The binder covers a surface of pyruvate synthase made up of a glycine-rich loop, an adjoining hydrophobic patch of tryptophan, proline and phenylalanine, and a second loop that mixes charged and nonpolar side chains. It is a 90-residue minibinder that meets this surface mainly through helices 2 and 4.

Target sequence: MASLQEIRWHGRGGQGAWTASELLAKAAIQEGKYIQSFPEFGPERMGAPMRAFTRISDEPINLHCSIYTPDIVGVLDPTLLKTVSVADGLAEDGILVINTRETPVKLRKQINLDGRKLWTVPATDIAAKILGRPITSTAMLGAVARASGIIDLKSLEKAVRKRFSVKLAEKNIAVIREAYKEAKSE

Starting design: MSEKFKRLLELMSKGLVLFKASKENEDESLLDDAVQYMYLFLKYVEKNGIDFEEASEKVKKELREKFGGEYEKAIDEFMEQLKEIARNMQ

Predicted starting complex, target first:
């Protein structure tokens, strides 16, 4: 199979899931990859559960549908674990990355993942400390890069510098680096 | 203008205001909200069998008339973002 990677992001409107998806795609362009990035919202209600999708491939992408069988799932808001089947369709060797203070061992007892890999990162705490706001897009990207190797940190940093003003970009790069370091596996 | 088009313009007007504010304040939360209105526009177009290219061009024209030159750059960027998302969706 050509190296198609499918990432599904779970969050609530306003939490940065769209930005996480878009930045990952922009970073993958820096690596010469083909990409898709698009959101999925529910009915017109702000702050409701939402999804975003990123595809990355060495080959042109002909798919035009939502990601039903992701290789990687990133969860920006752990409150969704009770109400959304975030791991639905996750590949058997897939990776779930969750924003939480909980350890992977404790969290696995709450969400049956079978043999899938589980990573946690205290993304809200990292973002609050460095950015002064609980917007976790770049922290989640750092954790996903660590857990999966799907993207080089240098590529993420380049995308961030293009997306944000100089001062804010440097803070978000610090967030990415800290989350990369602090992400935990079992 | 038709009732369907009035709704499309309403969604994009709300999205545009949030989009411009998101750029001015570098606010990801406002951007998420703006993108939600883009998504709602796209679903409305699909659900009602509306031609996307015609609707988006007509909406762009109406937004330029409604908001004026102060918004010209924001409108162009907003409509380009909409088209990128549309290309990636079903």
């Amino acid at each position: 199979m050509a190296s198609l990677q499918e990432i599904r992001w779970h969050g609530r409107g306003g939490q940065g899931a769209w930005t996480a998806s878009e930045l990952l795609a922009k970073a993958a362009i820096q690596e010469g990859k083909y990409i898709q990035s698009f959101p999925e919202f529910g009915p017109e209600r702000m702050g409701a559960p939402m999804r975003a999708f990123t595809r990355i491939s060495d080959e042109p992408i002909n798919l035009h549908c939502s990601i039903y069988t992701p290789d990687i799932v990133g969860v920006l808001d752990p409150t969704l674990l009770k109400t959304v089947s975030v791991a639905d369709g996750l590949a058997e060797d897939g990776i779930l990355v969750i924003n939480t203070r909980e350890t992977p061992v404790k969290l696995r007892k709450q969400i049956n993942l079978d043999g899938r890999k589980l990573w946690t990162v205290p993304a809200t705490d990292i973002a609050a400390k460095i950015l002064g706001r609980p917007i976790t897009s770049t922290a989640m990207l750092g954790a996903v890069a660590r857990a999966s190797g799907i993207i080089d940190l240098k590529s993420l940093e380049k995308a961030v510098r293009k997306r944000f003003s100089v001062k804010l970009a440097e803070k978000n790069i610090a967030v990415i680096r800290e989350a990369y370091k602090e992400a935990k596996s079992e | 203008m038709s009732e369907k088009f009035k709704r499309l313009l309403e969604l994009m007007s709300k999205g545009l205001v949030l989009f411009k504010a998101s750029k001015e304040n570098e606010d990801e939360s406002l951007l998420d909200d703006a993108v939600q209105y883009m998504y709602l526009f796209l679903k409305y177009v699909e659900k009602n069998g509306i031609d996307f290219e015609e609707a988006s061009e007509k909406v762009k024209k109406e937004l330029r008339e409604k908001f004026g030159g102060e918004y010209e750059k924001a409108i162009d960027e907003f409509m380009e973002q909409l088209k990128e998302i549309a290309r990636n969706m079903q």

All structures and binding effects here are computed, not measured, and may be mistaken. Each step edits the working design, the best one so far, and residues belong to the binder unless marked as the target's.

Step 1, V35I/Q36L, alters Val35, which rests on target Trp18 and Pro39, and Gln36, which touches target Phe41 and Met46 and hydrogen-bonds to the target Arg45 backbone. Predicted binding is about the same, and the edits are dropped. Ile35 adds target Phe41, while Leu36 keeps only that ring, so gain and loss may cancel.

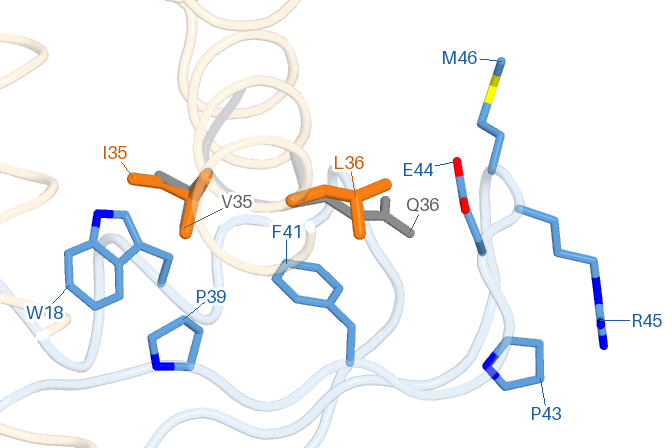
V35I/Q36L near target Trp18, Pro39, Phe41 and Met46, with old side chains gray, new ones orange and target residues blue. Throughout, dashed lines are the polar contacts of just the one model drawn; some don't hold up in repeat predictions, and the text doesn't count them.

Step 2, Q36D/M89N, replaces the same glutamine along with Met89, which lies against target Phe38. The variant is predicted to bind far worse and is discarded. No reliable pose emerges. Both new side chains are shorter and polar, so either could leave a target phenylalanine poorly covered.

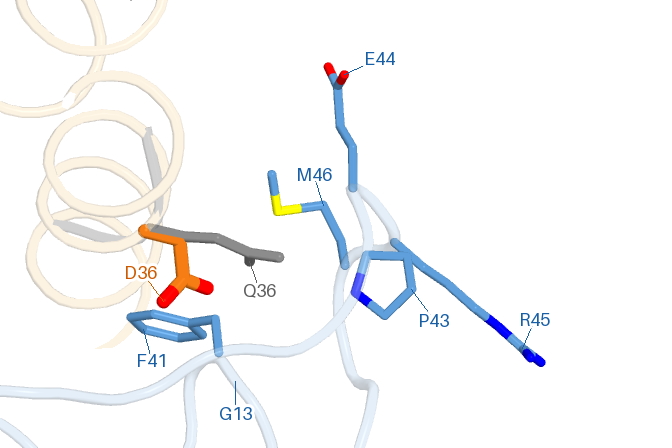
Q36D overlaid on the earlier pose, near target Phe41, Glu44, Arg45 and Met46.

In step 3, I85M/R87Q changes Ile85, which sits on target Trp18 and Pro39, and Arg87, which grazes target His64. Binding is predicted to be much worse, and neither edit is kept. The binder's placement becomes uncertain. Flexible methionine may fit the patch less well than branched isoleucine, though its effect is not isolated.

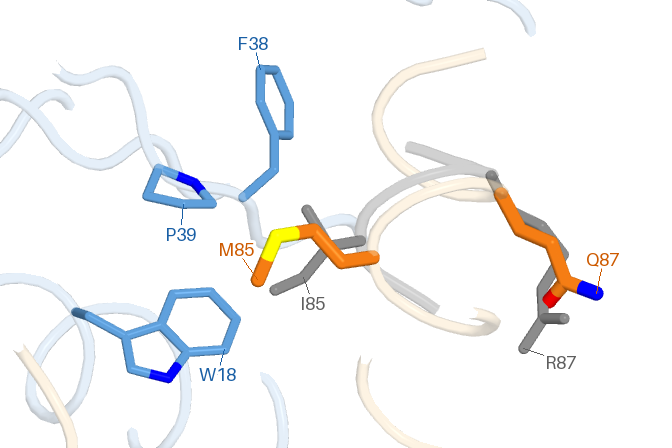
I85M/R87Q with target Trp18, Phe38 and Pro39.

Step 4 is D32E/Y44F. Asp32 hydrogen-bonds to the backbone of target Gly14, Gln15 and Gly16, whereas Tyr44 makes no consistent contact. The pair is predicted to bind far worse and is set aside. The model finds no dependable pose, and the original contacts point to position 32 as the likelier cause.

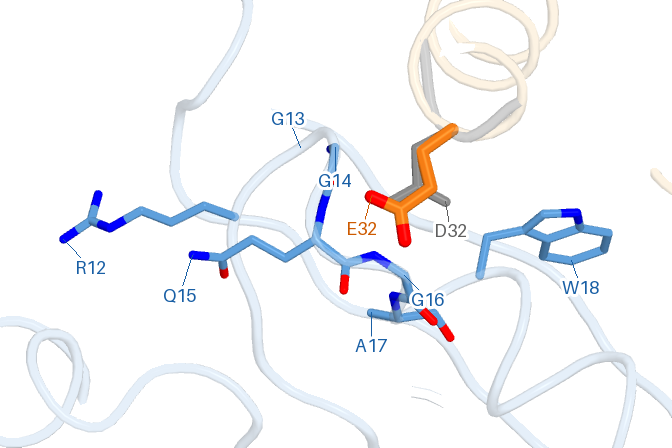
D32E overlaid on the earlier pose, beside the target segment from Arg12 to Trp18.

Step 5 applies D32E alone to that loop-binding aspartate. Predicted binding is again far worse, so Asp32 stays. This edit is enough to unsettle the pose. Glutamate keeps the charge but adds a methylene, which probably carries the carboxylate out of register with the target's backbone amides.

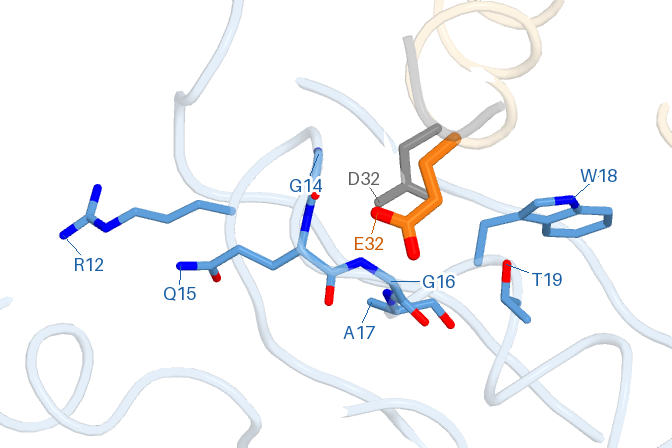
D32E overlaid on the earlier pose, near target Gly14, Gln15, Gly16 and Thr19.

Step 6, Q36S/Q90I, replaces Gln36, next to target Phe41, Arg45 and Met46, and Gln90, which brushes target His64. The result is predicted to bind far worse and is dropped. Ser36 retains only target Phe41, and Ile90 remains marginal. The pose shifts, parting Tyr37 from target Met46 and Leu40 from target Glu44, perhaps because serine is too small to brace against this loop.

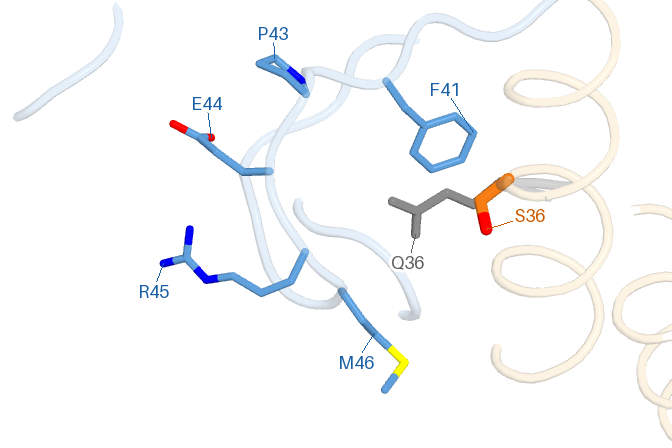
Q36S with target Phe41, Glu44, Arg45 and Met46.

In step 7, E26K/L31Y alters Glu26, which hydrogen-bonds to target Ser165 and touches target Leu168, and Leu31, which leans on target Trp18. The prediction is for much worse binding, and the working design stands. No trustworthy pose remains. Lysine cannot accept hydrogen bonds as glutamate does, and tyrosine may crowd the tryptophan, so either could be responsible.

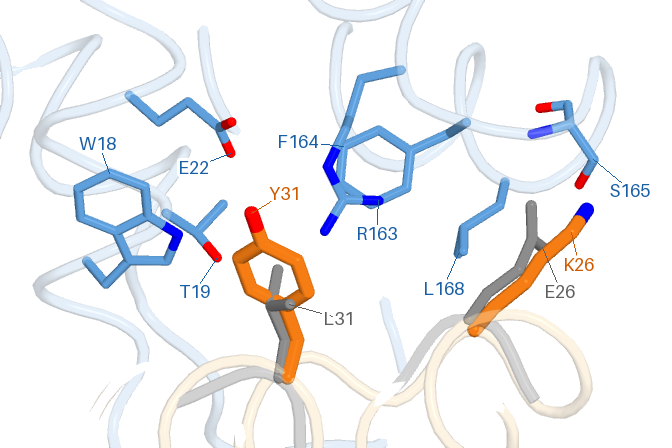
E26K/L31Y overlaid on the earlier pose, near target Trp18, Ser165 and Leu168.

Step 8, V35L, replaces the valine on target Trp18 and Pro39. It is predicted to bind far worse and is rejected. The complex has no well-defined arrangement. Since isoleucine is tolerated in step 1, the site may prefer branching at the beta carbon, which leucine lacks.

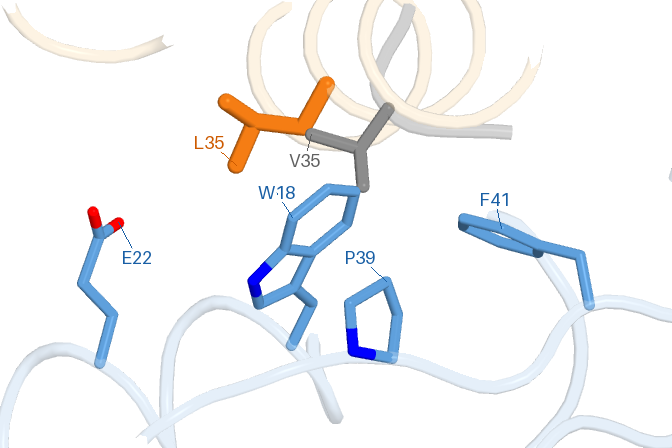
V35L with target Trp18, Glu22, Pro39 and Phe41.

Step 9, D27Q/M89Y, changes Asp27, in light contact with target Arg133, and Met89, on target Phe38. Far worse binding is predicted, and both edits are dropped. The pose is unresolved. A rigid ring may not fit where methionine does, although the lost aspartate could also matter.

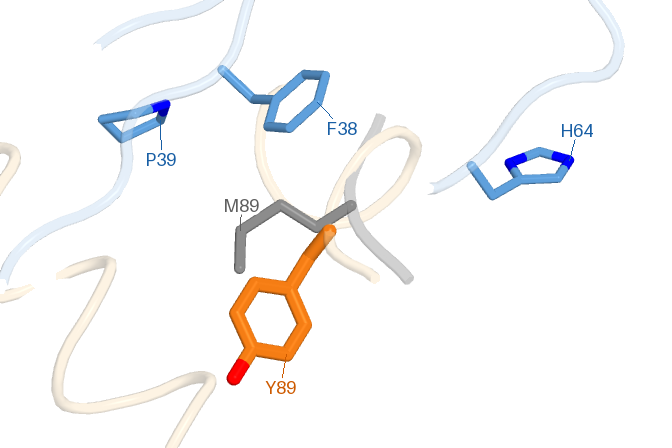
M89Y overlaid on the earlier pose, near target Phe38, Pro39 and His64.

Step 10, L40H, replaces a leucine lying against target Glu44. The variant is predicted to bind better and becomes the working design. His40 keeps that contact and hydrogen-bonds to the target Gly42 backbone. A polar ring plausibly suits this exposed backbone, enough to offset Gln36 losing its bond to target Arg45 and both Gln36 and Tyr37 leaving target Met46.

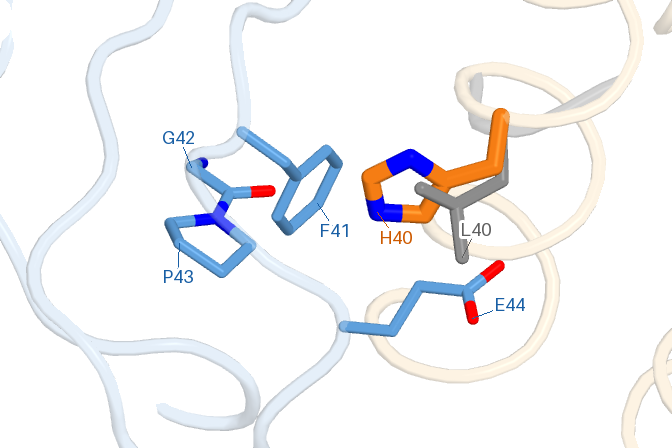
L40H with target Phe41, Gly42, Pro43 and Glu44.

Step 11, S29G/D33N, alters Ser29, hydrogen-bonded to the target Gly14 backbone, and Asp33, against target Met46. Predicted binding is better, and both edits carry forward. Gly29 only skims the target, Asn33 keeps its methionine contact, and the Glu26 backbone bonds to target Arg133. However, Asp27 loses a salt bridge to that arginine, and Asp32 a bond to target Gln15. Removing a charge beside methionine may help, but the contacts give no clear explanation.

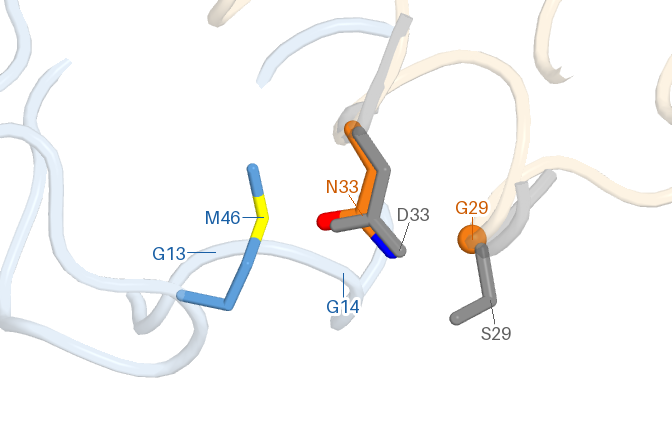
S29G/D33N with target Gly13, Gly14 and Met46.

In step 12, E28K/Y39F changes Glu28, nestled among target Thr19, Ile135 and Phe164, and Tyr39, which covers target Pro39, Glu40 and Phe41. The pair is predicted to bind far worse and is discarded. The binder adopts a different pose in which neither new residue holds a contact. Charge reversal, the more drastic edit, is the likelier cause.

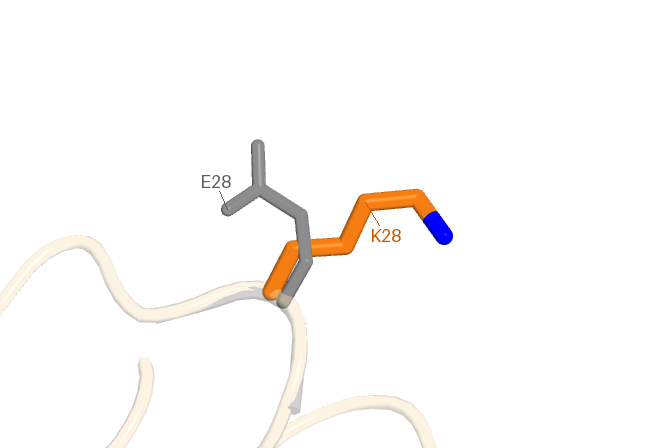
E28K with the old binder overlaid on the new pose and no target residues drawn.

Step 13, L11K/Q36Y, replaces Leu11, which grazes target Glu44, and Gln36, currently on target Phe41 and Met46. Predicted binding is essentially unchanged, and neither edit is adopted. Tyr36 keeps the phenylalanine contact and bonds to the target Glu44 backbone, while Lys11 makes no lasting contact. Arg7 loses its salt bridge to that glutamate, possibly cancelling the gain.

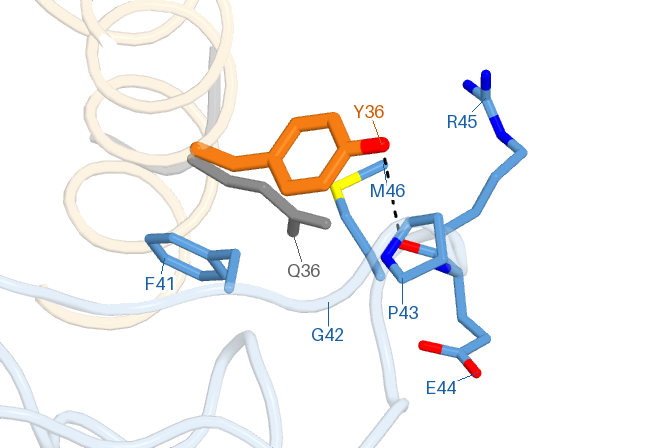
Q36Y with target Phe41, Glu44 and Met46.

Step 14, Q36M/R87E, changes the same glutamine together with Arg87, at the edge of target His64. This variant is predicted to bind far better and becomes the working design. Met36 lies along target Phe41, Glu44 and Arg45, Leu18 reaches target Met46, and Asp32 gains contacts with target Gly13 and Gly14 while losing a bond to target Ala17. Glu87 stays peripheral, so a flexible nonpolar chain fitting the loop is the likelier explanation, though neither edit is tested alone.

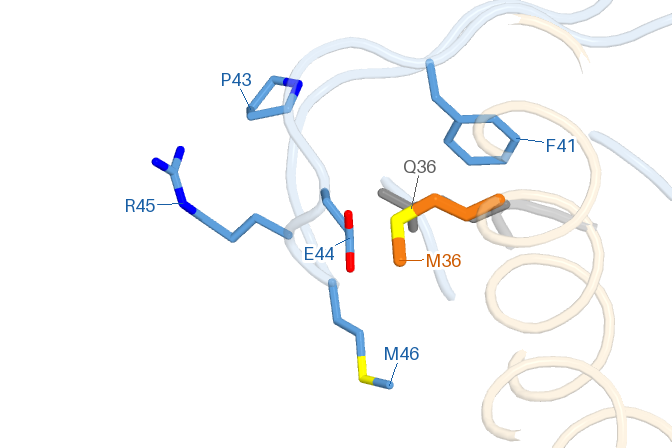
Q36M with target Phe41, Glu44, Arg45 and Met46.

Step 15, Y39F, removes the hydroxyl from the ring on target Pro39, Glu40 and Phe41. Binding is predicted to be about equal, and Tyr39 is retained. Phenylalanine makes the same contacts, suggesting that the hydroxyl is dispensable and further implicating E28K in step 12.

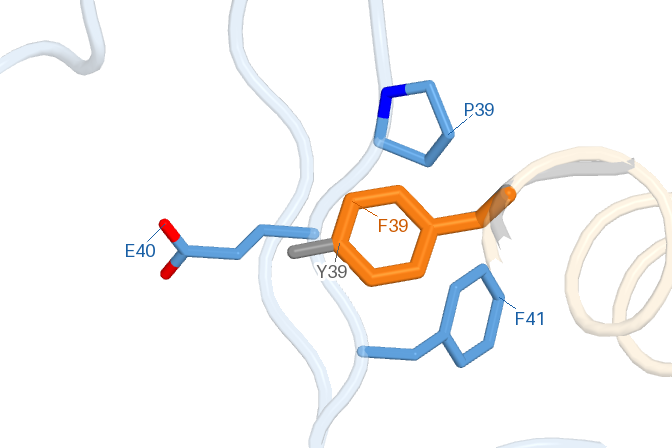
Y39F with target Pro39, Glu40 and Phe41.

Step 16, L31F, replaces the leucine on target Trp18. It is predicted to bind worse and is not kept. Phe31 still meets the tryptophan, but Asp32 trades its bonds to target Gly14 and Gln15 for bonds to target Ala17 and Thr19. The larger ring may displace the neighboring aspartate, in keeping with the possible crowding by tyrosine in step 7.

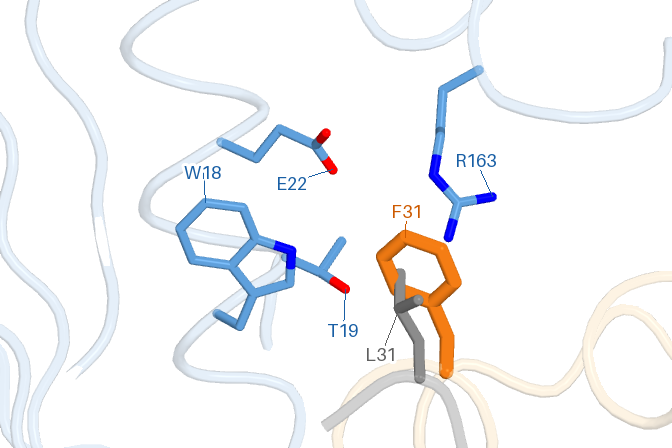
L31F with target Trp18, Thr19, Glu22 and Arg163.

Step 17, R7V/V35E, alters Arg7, salt-bridged to target Glu44, and Val35, now on target Trp18, Pro39 and Phe41. Predicted binding is far worse, and the edits are dropped. Val7 has no stable contact, and Glu35 keeps only the tryptophan while approaching the like-charged target Glu22. Glu26 also leaves target Leu168. Repulsion, poorer hydrophobic packing and the missing salt bridge may all contribute.

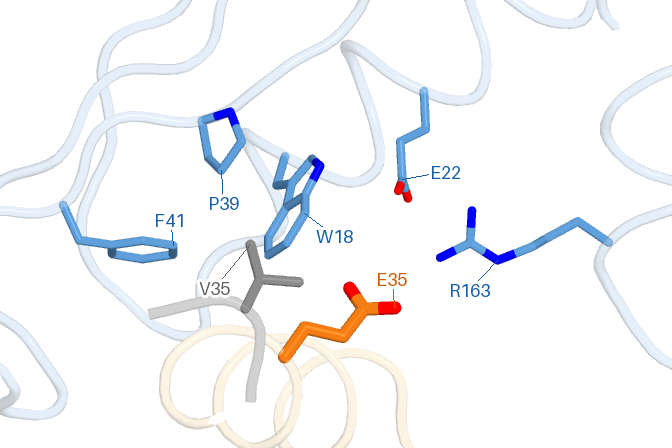
V35E with target Trp18, Glu22, Pro39 and Phe41.

The best design overall comes from step 14. It carries S29G/D33N/Q36M/L40H/R87E and is predicted to bind far better than the starting design.

Final sequence: MSEKFKRLLELMSKGLVLFKASKENEDEGLLDNAVMYMYHFLKYVEKNGIDFEEASEKVKKELREKFGGEYEKAIDEFMEQLKEIAENMQ

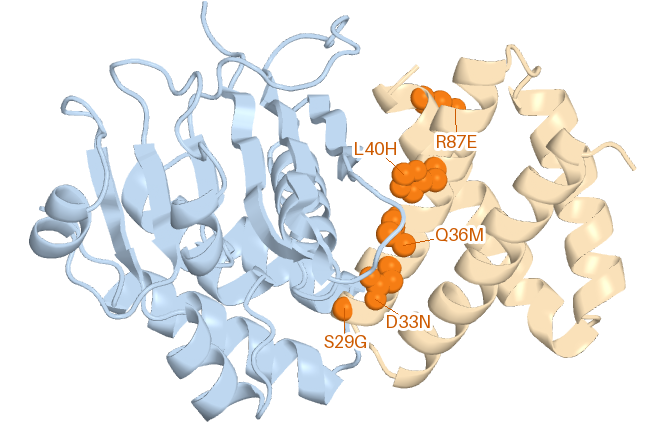
The final complex, with the target pale blue, the binder pale orange and side chains that differ from the start as orange spheres.

The predictions favor a binder that sets aspartate at position 32 against the target's glycine-rich loop and covers target Trp18 and Pro39 with compact aliphatic side chains: Leu31, a beta-branched residue at 35 and probably Ile85. Along target residues 39 to 46, they favor an aromatic ring at 39, a hydrogen-bonding histidine at 40 and, on the evidence of a paired edit, methionine at 36. Gly29 and Asn33 are favored together. Paired edits also argue, less firmly, for keeping Glu26, Glu28 and Met89. The predictions disfavor a longer acid at 32, aromatic bulk at 31 and leucine at 35, and probably also an acid at 35, short polar residues at 36 and lysine at 26 or 28.